Substitutions in a nanobody against a nuclear transport factor 2 family protein

A site that mixes hydrophobic and charged side chains poses a double problem: a binder must cover nonpolar surface while leaving each charge either a partner or access to water. The site studied here, on a nuclear transport factor 2 family protein from Alphaproteobacteria, combined methionines and leucines with aspartates, arginines and a lysine. All structures were computed, and each outcome came from comparing predicted interfaces rather than from measurement.

Target sequence: MTGQELVDRYFGGMRNRDVETLLSLFVEDAVMILPDGRELAGRDAIRAMYGQLFSMQAPSPTPRTVIASESGVATEIEARLDDGTSRRTANFFQTDEDGRIRRLSIYKRG

Starting nanobody (VHH) sequence: QVQLQESGGGLVQPGGSLRLSCAASGFTSGSYYLSWVRQAPGEGREWVSSIFASTGATYYADSVKGRFTIARDNVKNTLYLLMDSLKSDDTAVYYCARIEVEGGLPFVTYWGQGTQVTVSS

Folding the sequences together gives this model.
Amino acid sequence: MTGQELVDRYFGGMRNRDVETLLSLFVEDAVMILPDGRELAGRDAIRAMYGQLFSMQAPSPTPRTVIASESGVATEIEARLDDGTSRRTANFFQTDEDGRIRRLSIYKRG
Amino acid sequence: QVQLQESGGGLVQPGGSLRLSCAASGFTSGSYYLSWVRQAPGEGREWVSSIFASTGATYYADSVKGRFTIARDNVKNTLYLLMDSLKSDDTAVYYCARIEVEGGLPFVTYWGQGTQVTVSS
């Protein structure tokens, strides 16, 4: 799976609020690193986080700039909130040899 | 600084009701979720309910829909969780929290101290 295919599937899964499609992009022992440095380890923790997000009906993020390599993807993300406010973050997807996510690091504009 | 302080926890029998309060010094309107999150003994933290501060829209976890009501009083700067039809599974420390969504993901920017709710016969 190429880096662009990963981005398309990830943000497609976010738009469709499709938790199982999103989880299929992660390796079993994948980790997510939140903007405050907290770690979500393993698919069960990640599933719970996406379930919470979709129950909160948070708006779907849109990838802006995408930079891909053999080992991962960096992208700028824009998300609109319920009041029309836009937020931007940087997401770093580190991938395995099959192009699945081993580690997803999220940085907020300070 | 923003500070969140919960109160109103206690011991209650199954089927009972309880109202939790969260005094929020430094509370302002904005693009964030005022929230209740709970942690049962030996478990991770579970999101319960949120209200979006700027619009007042409310959201609930499936496990509490129809039984819990989130509300706020902007004059008193107080967030409430009205809990009806309590079950033993609701036993937990309840935290008031401010949650923001960044990168399309939720994270807690401020935590309260927690208040214990125990549901037992």
């Amino acid at each position: 799976m190429t880096g662009q295919e990963l981005v398309d599937r990830y943000f497609g899964g976010m738009r469709n609020r499709d938790v199982e499609t999103l989880l299929s992009l992660f390796v079993e022992d994948a980790v997510m690193i939140l903007p405050d440095g907290r770690e979500l380890a393993g698919r069960d923790a990640i599933r719970a986080m996406y379930g919470q997000l979709f129950s909160m009906q948070a708006p779907s993020p849109t990838p802006r700039t995408v930079i891909a390599s053999e080992s991962g993807v960096a992208t700028e993300i824009e998300a609109r909130l319920d009041d029309g406010t836009s937020r931007r973050t940087a997401n770093f997807f580190q991938t395995d040899e099959d192009g699945r996510i081993r580690r997803l690091s999220i940085y907020k504009r300070g | 600084q923003v500070q969140l302080q919960e109160s109103g926890g206690g011991l209650v029998q199954p089927g009972g009701s309880l109202r939790l309060s969260c005094a929020a010094s430094g509370f302002t309107s904005g693009s964030y979720y005022l929230s209740w999150v709970r942690q049962a003994p030996g478990e991770g933290r579970e999101w319960v309910s949120s209200i979006f501060a700027s619009t007042g829209a409310t959201y609930y976890a499936d496990s509490v829909k129809g039984r819990f009501t989130i509300a706020r009083d902007n004059v008193k700067n107080t967030l409430y969780l009205l809990m009806d039809s309590l079950k033993s599974d609701d036993t937990a420390v309840y935290y008031c929290a401010r949650i923001e969504v960044e990168g399309g993901l939720p994270f807690v920017t401020y935590w309260g101290q927690g208040t214990q709710v125990t549901v037992s016969s």

Numbering is sequential along each chain and follows no antibody scheme. Every substitution was made in the binder, on the best design so far, and was judged against that design. CDR1, CDR2 and CDR3 are the binder's three recognition loops.

1. V108Y, in CDR3, left predicted affinity essentially unchanged. Valine had only grazed target Asp36 and Arg38, whereas tyrosine formed a hydrogen bond to target Gln52. The new bond may have merely replaced bonds to water, and valine was retained.

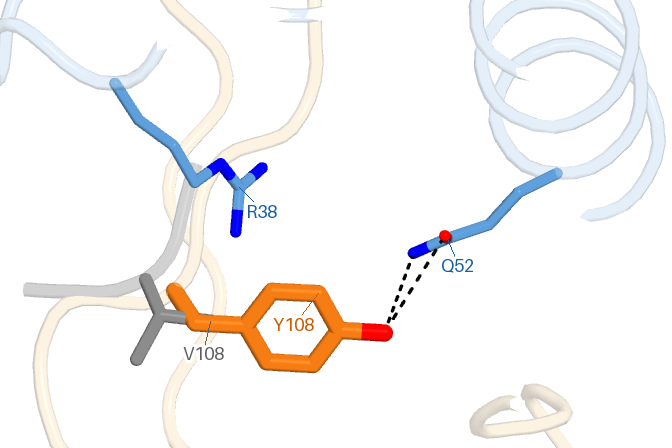
V108Y, with the old side chain in gray, the new one in orange, and target Arg38 and Gln52 in blue. Only one of the repeated predictions is pictured each time, with dashes for its possible hydrogen bonds; the description keeps to bonds found in a majority of the models.

2. S31Q in CDR1, combined with V101F and L105I in CDR3, ranked lower. Binder Ser31 had hydrogen-bonded to target Asp83, Thr85 and Arg87, binder Val101 had rested on target Ala58, and binder Leu105 had lain against target Met32, Met49, Tyr50 and Ile106. The variant could not be placed reliably, and no single substitution could be blamed. None was kept.

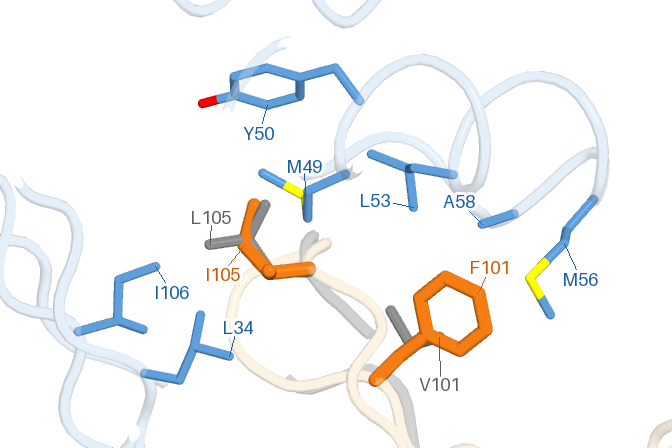
L105I and V101F among target Leu34, Met49, Tyr50, Ala58 and Ile106.

3. F107Y, in CDR3, had a neutral predicted effect. Both rings lay against target Pro35, and the added hydroxyl formed a hydrogen bond to target Lys108. An extra polar contact again brought no evident advantage, so the starting design stood.

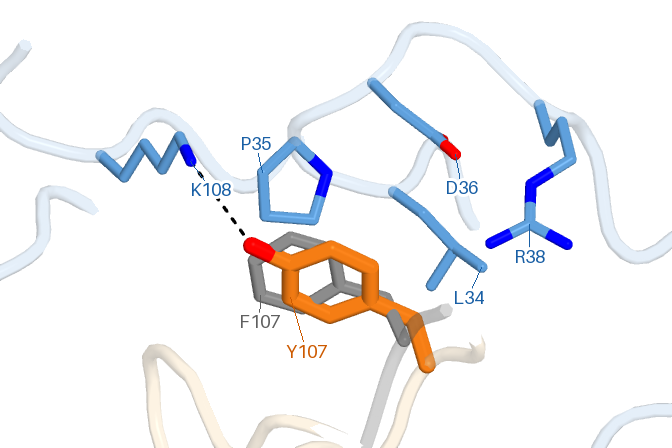
F107Y beside target Pro35, Asp36 and Lys108.

4. F52R, in CDR2, was predicted to boost binding. Phenylalanine had pressed a nonpolar ring against target Asp82 and Asp83, whereas arginine formed a salt bridge with Asp82 and leaned on target Pro59. Nearby hydrogen bonds rearranged, with binder Ser54 switching from target Asp83 to Asp82 and binder Ser31 releasing target Asp83 and Thr85. A positive charge probably suited this acidic loop better, and F52R was carried forward.

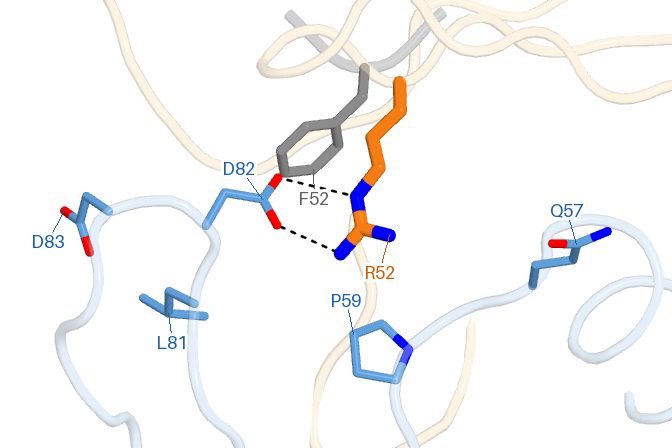
F52R with target Pro59, Asp82 and Asp83.

5. With G104R, in CDR3, predicted affinity fell sharply. Glycine had made only glancing contact with target Met14, Leu53 and Pro61, and the arginine variant gave no dependable binding geometry. A long, charged side chain may have been hard to accommodate in these nonpolar surroundings. Glycine stayed.

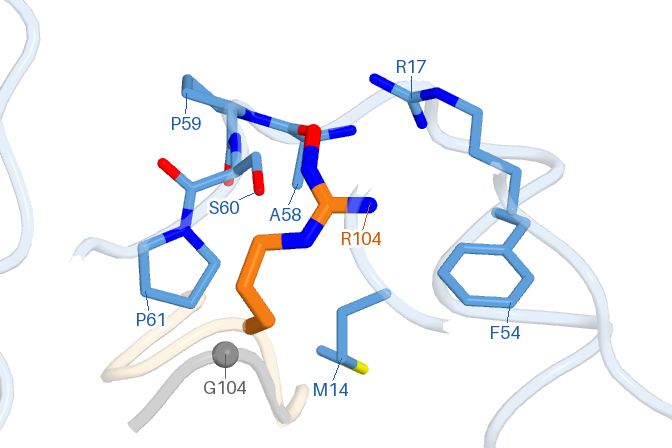
G104R near target Met14, Phe54, Pro59 and Pro61.

6. S31R, in CDR1, had a negative predicted effect and was set aside. Serine and arginine both touched target Leu81, so the contacts did not explain the difference.

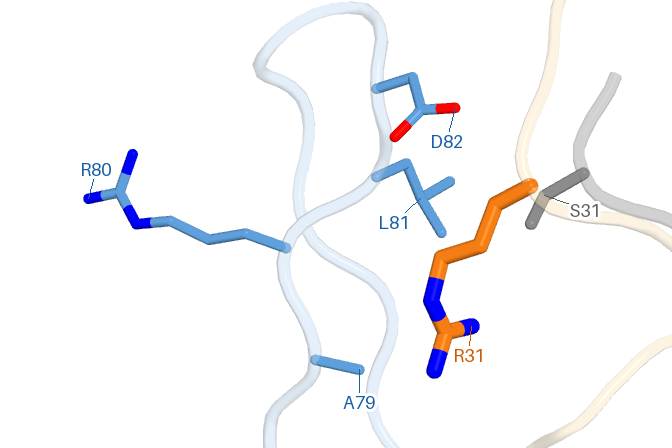
S31R alongside target Arg80, Leu81 and Asp82.

7. F107V, in CDR3, ranked higher. Valine preserved the contact with target Pro35 and added target Asp36. Elsewhere, binder Glu102 settled against target Pro35, and binder Ser31 against target Asp82. A smaller side chain may have let the surfaces fit together more closely, and F107V was adopted.

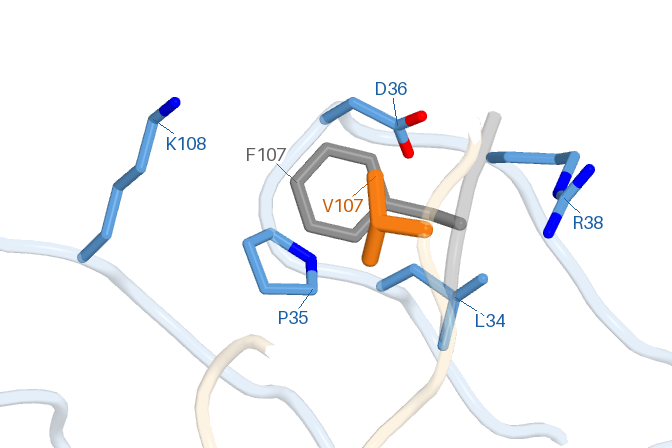
F107V next to target Pro35, Asp36 and Arg38.

8. V107A ranked about level with the best design so far. Alanine kept target Asp36 but lost Pro35, which binder Leu105 picked up. Binder Val108 gained a backbone hydrogen bond to target Asp36, while binder Pro106 lost target Gln52 and Leu53. These changes in CDR3 may have offset one another, and valine remained.

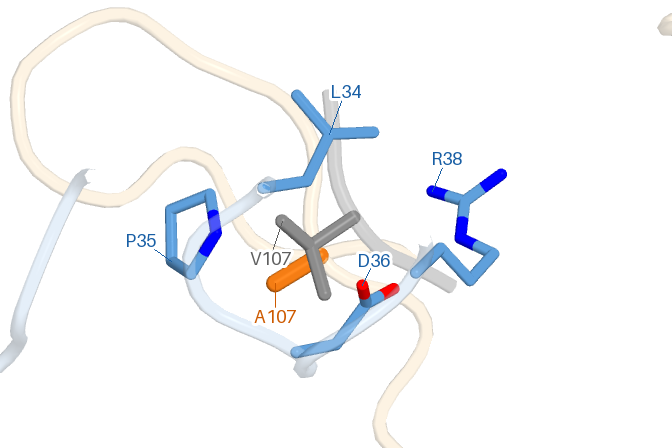
V107A with target Leu34, Pro35 and Asp36.

9. P106Q, in CDR3, was predicted to diminish binding greatly. Like proline, glutamine contacted Met49, Gln52 and Leu53 on a target helix, and it added a hydrogen bond to Gln52. Binder Glu102, however, lost touch with target Pro35. Proline, whose ring restricts the backbone, may have been holding the loop in shape, and it was kept.

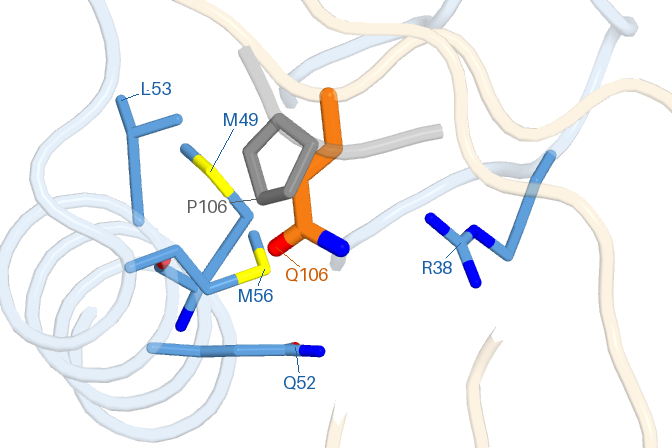
P106Q against target Met49, Gln52 and Leu53.

10. P106F, at the same position, ranked far lower. The aromatic ring covered proline's three partners and reached target Met56 and Ala58 as well, while binder Arg52 parted from target Pro59. Broader hydrophobic contact apparently could not replace proline's compact, rigid shape. The substitution was dropped.

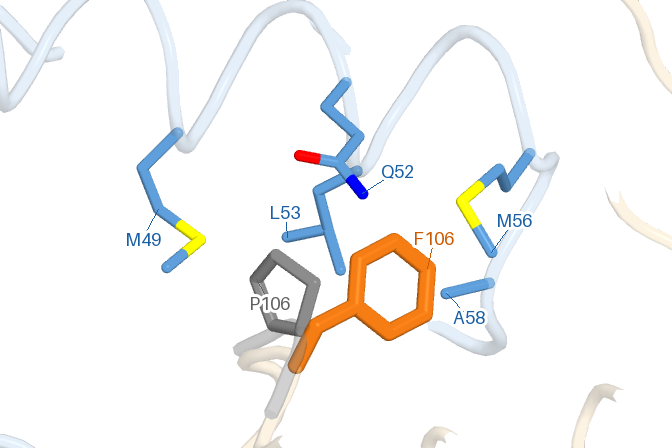
P106F amid target Met49, Gln52, Leu53, Met56 and Ala58.

11. S31N and L34D in CDR1, together with L105V in CDR3, gave a design expected to be a stronger binder. Asparagine reproduced serine's contacts with target Leu81 and Asp82, and binder position 34 had no persistent target contact before or after. Valine retained leucine's contacts with target Leu34, Met49 and Ile106 but exchanged Met32 for Pro35. All three were carried forward, although this trial could not separate their contributions.

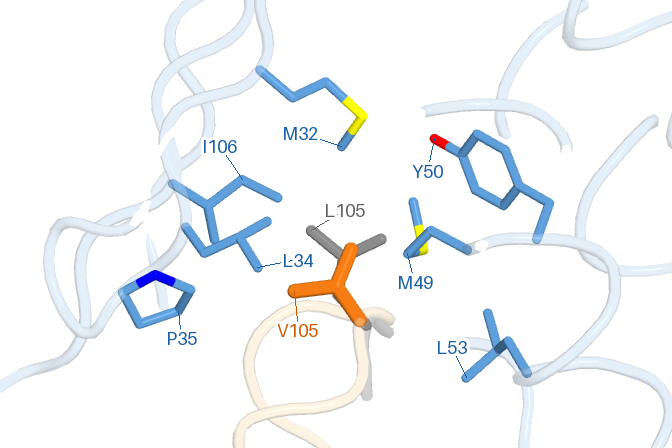
L105V among target Met32, Leu34, Pro35, Met49 and Ile106.

12. For Y33I, in CDR1, the predicted effect was strongly negative. Isoleucine touched target Met56 as tyrosine had, but the binder shifted. Although new contacts formed with target Met49 and Met56, binder Asn31 lost target Leu81 and its hydrogen bond to the target's Asp82 backbone, and binder Trp47 left target Ser55. Tyrosine, which perhaps helped set the binder's orientation, was retained.

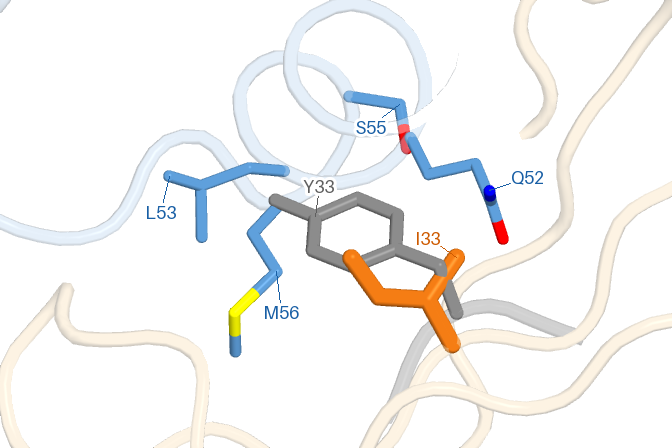
Y33I near target Gln52, Ser55 and Met56, with the old binder laid onto the new pose.

13. With N31S, which restored the starting residue in CDR1, predicted affinity rose. Serine gave up target Leu81 but kept the hydrogen bond to the backbone of target Asp82 and added one to its side chain. The backbone of binder Gly30 also bonded to target Asp83. A short hydroxyl side chain seemed to fit this loop better, suggesting that the gain in trial 11 had come from L34D, L105V or both. N31S was adopted.

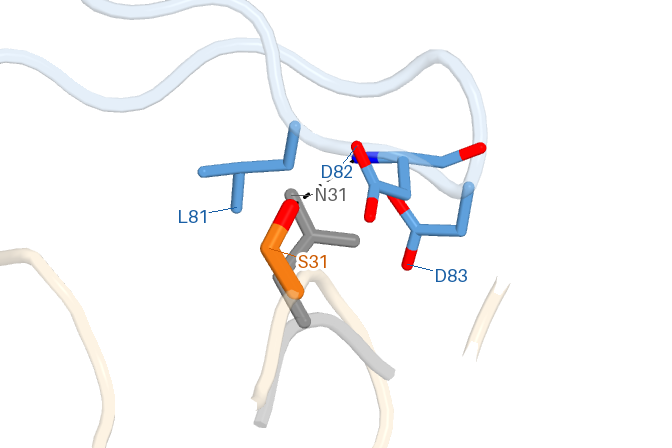
N31S beside target Leu81, Asp82 and Asp83.

14. The CDR3 variant V107K was expected to be a much weaker binder. Valine had sat against target Pro35 and Asp36, whereas lysine left the binder's placement uncertain. Despite the nearby aspartate, this position seemed to prefer a small nonpolar group to a long cationic one. Valine stayed.

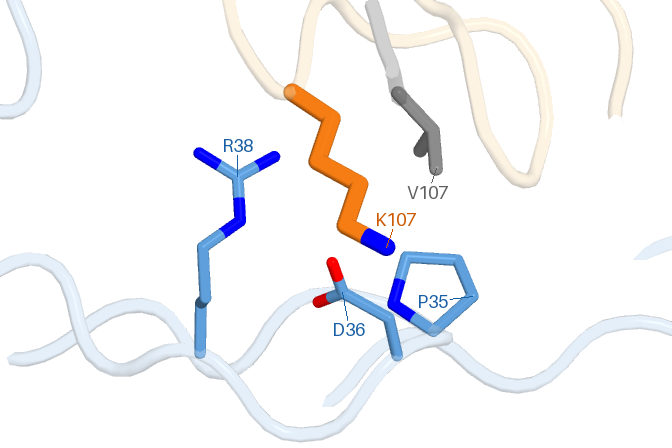
V107K with target Pro35, Asp36 and Arg38.

15. G103Q, in CDR3, ranked far below the best design so far. Glycine had only skimmed target Ile77, Thr89, Asn91 and Ile106, all on strands. Glutamine pressed against Thr89, but the salt bridge from binder Glu100 to target Arg87 disappeared, as did the bond from binder Gly30 to target Asp83. The added bulk probably disturbed the fit, and glycine was kept.

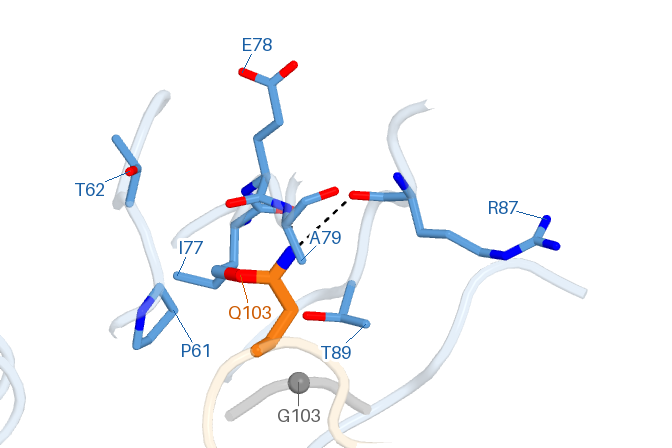
G103Q near target Ile77, Arg87 and Thr89.

16. P106V, in CDR3, was predicted to diminish binding and was not adopted. Valine matched proline's contacts with target Met49, Gln52 and Leu53, but binder Glu102 lost its salt bridge to target Lys108. The penalty was milder than for glutamine or phenylalanine, consistent with valine approximating proline's size without its backbone constraint.

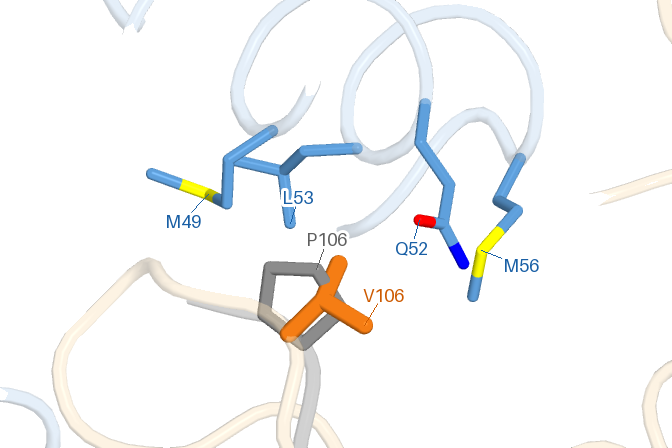
P106V alongside target Met49, Gln52 and Leu53.

17. When Y33L in CDR1 was combined with G103H and V105G in CDR3, predicted affinity fell steeply. Tyrosine had contacted target Met56, glycine had lain near the target's strands, and valine had touched target Leu34, Pro35, Met49 and Ile106. No reliable complex emerged. Trials 12 and 15 made the first two substitutions plausible causes, and the third removed a hydrophobic side chain, but their shares were unresolved. All were discarded.

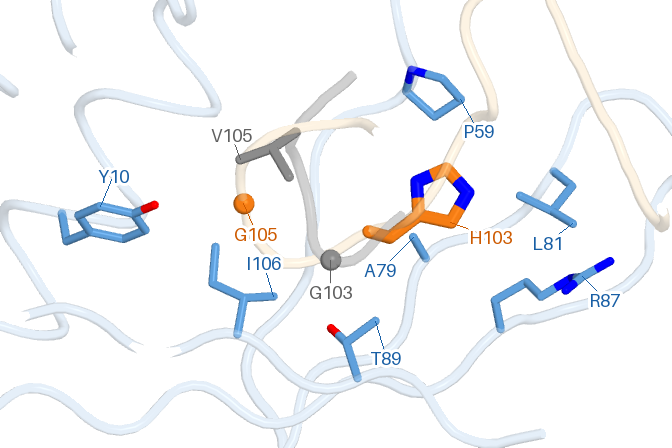
G103H and V105G with target Pro59, Arg87, Thr89 and Ile106.

The best design overall came from trial 13 and differed from the start by L34D, F52R, L105V and F107V. It ranked far higher than the starting design, and its interface was predicted with confidence.

Final sequence: QVQLQESGGGLVQPGGSLRLSCAASGFTSGSYYDSWVRQAPGEGREWVSSIRASTGATYYADSVKGRFTIARDNVKNTLYLLMDSLKSDDTAVYYCARIEVEGGVPVVTYWGQGTQVTVSS

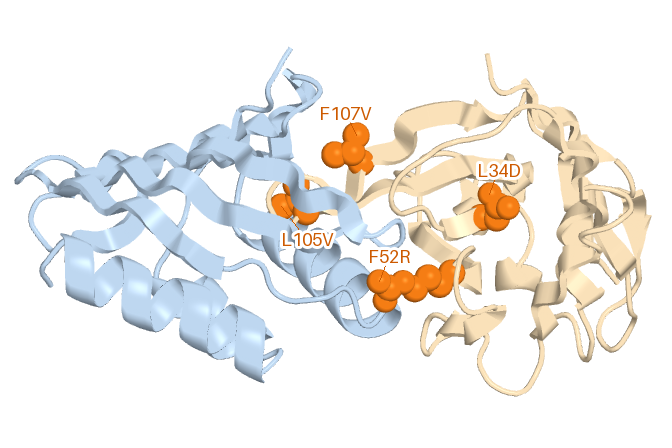
The whole final complex, with the target in pale blue, the binder in pale orange, and side chains that differ from the start as orange spheres.

At the target's acidic Asp82 and Asp83 loop, the predictions favored arginine at binder position 52 and a small hydrogen-bonding serine at 31, accompanied by binder Gly30 and Ser54. Around target Pro35, Met49, Leu53 and Ile106, they favored a compact nonpolar stretch of CDR3: proline at 106, valine or alanine at 107, and valine at 105, although the last was never separated from L34D. Binder Tyr33, Tyr59 and framework Trp47 supplied aromatic cover for target Met56, while binder Glu100 and Glu102 paired with target Arg87, and Glu102 also with target Lys108. Of those five binder residues, only Tyr33 was varied.

The predictions argued against large side chains in place of binder Gly103 or Gly104, replacement of binder Pro106, an aliphatic residue at 33, arginine at 31 and lysine at 107. Extra hydrogen bonds or wider contact were not sufficient in themselves. The favored binder matched the charge of the acidic loop and kept the middle of CDR3 small and closely fitted.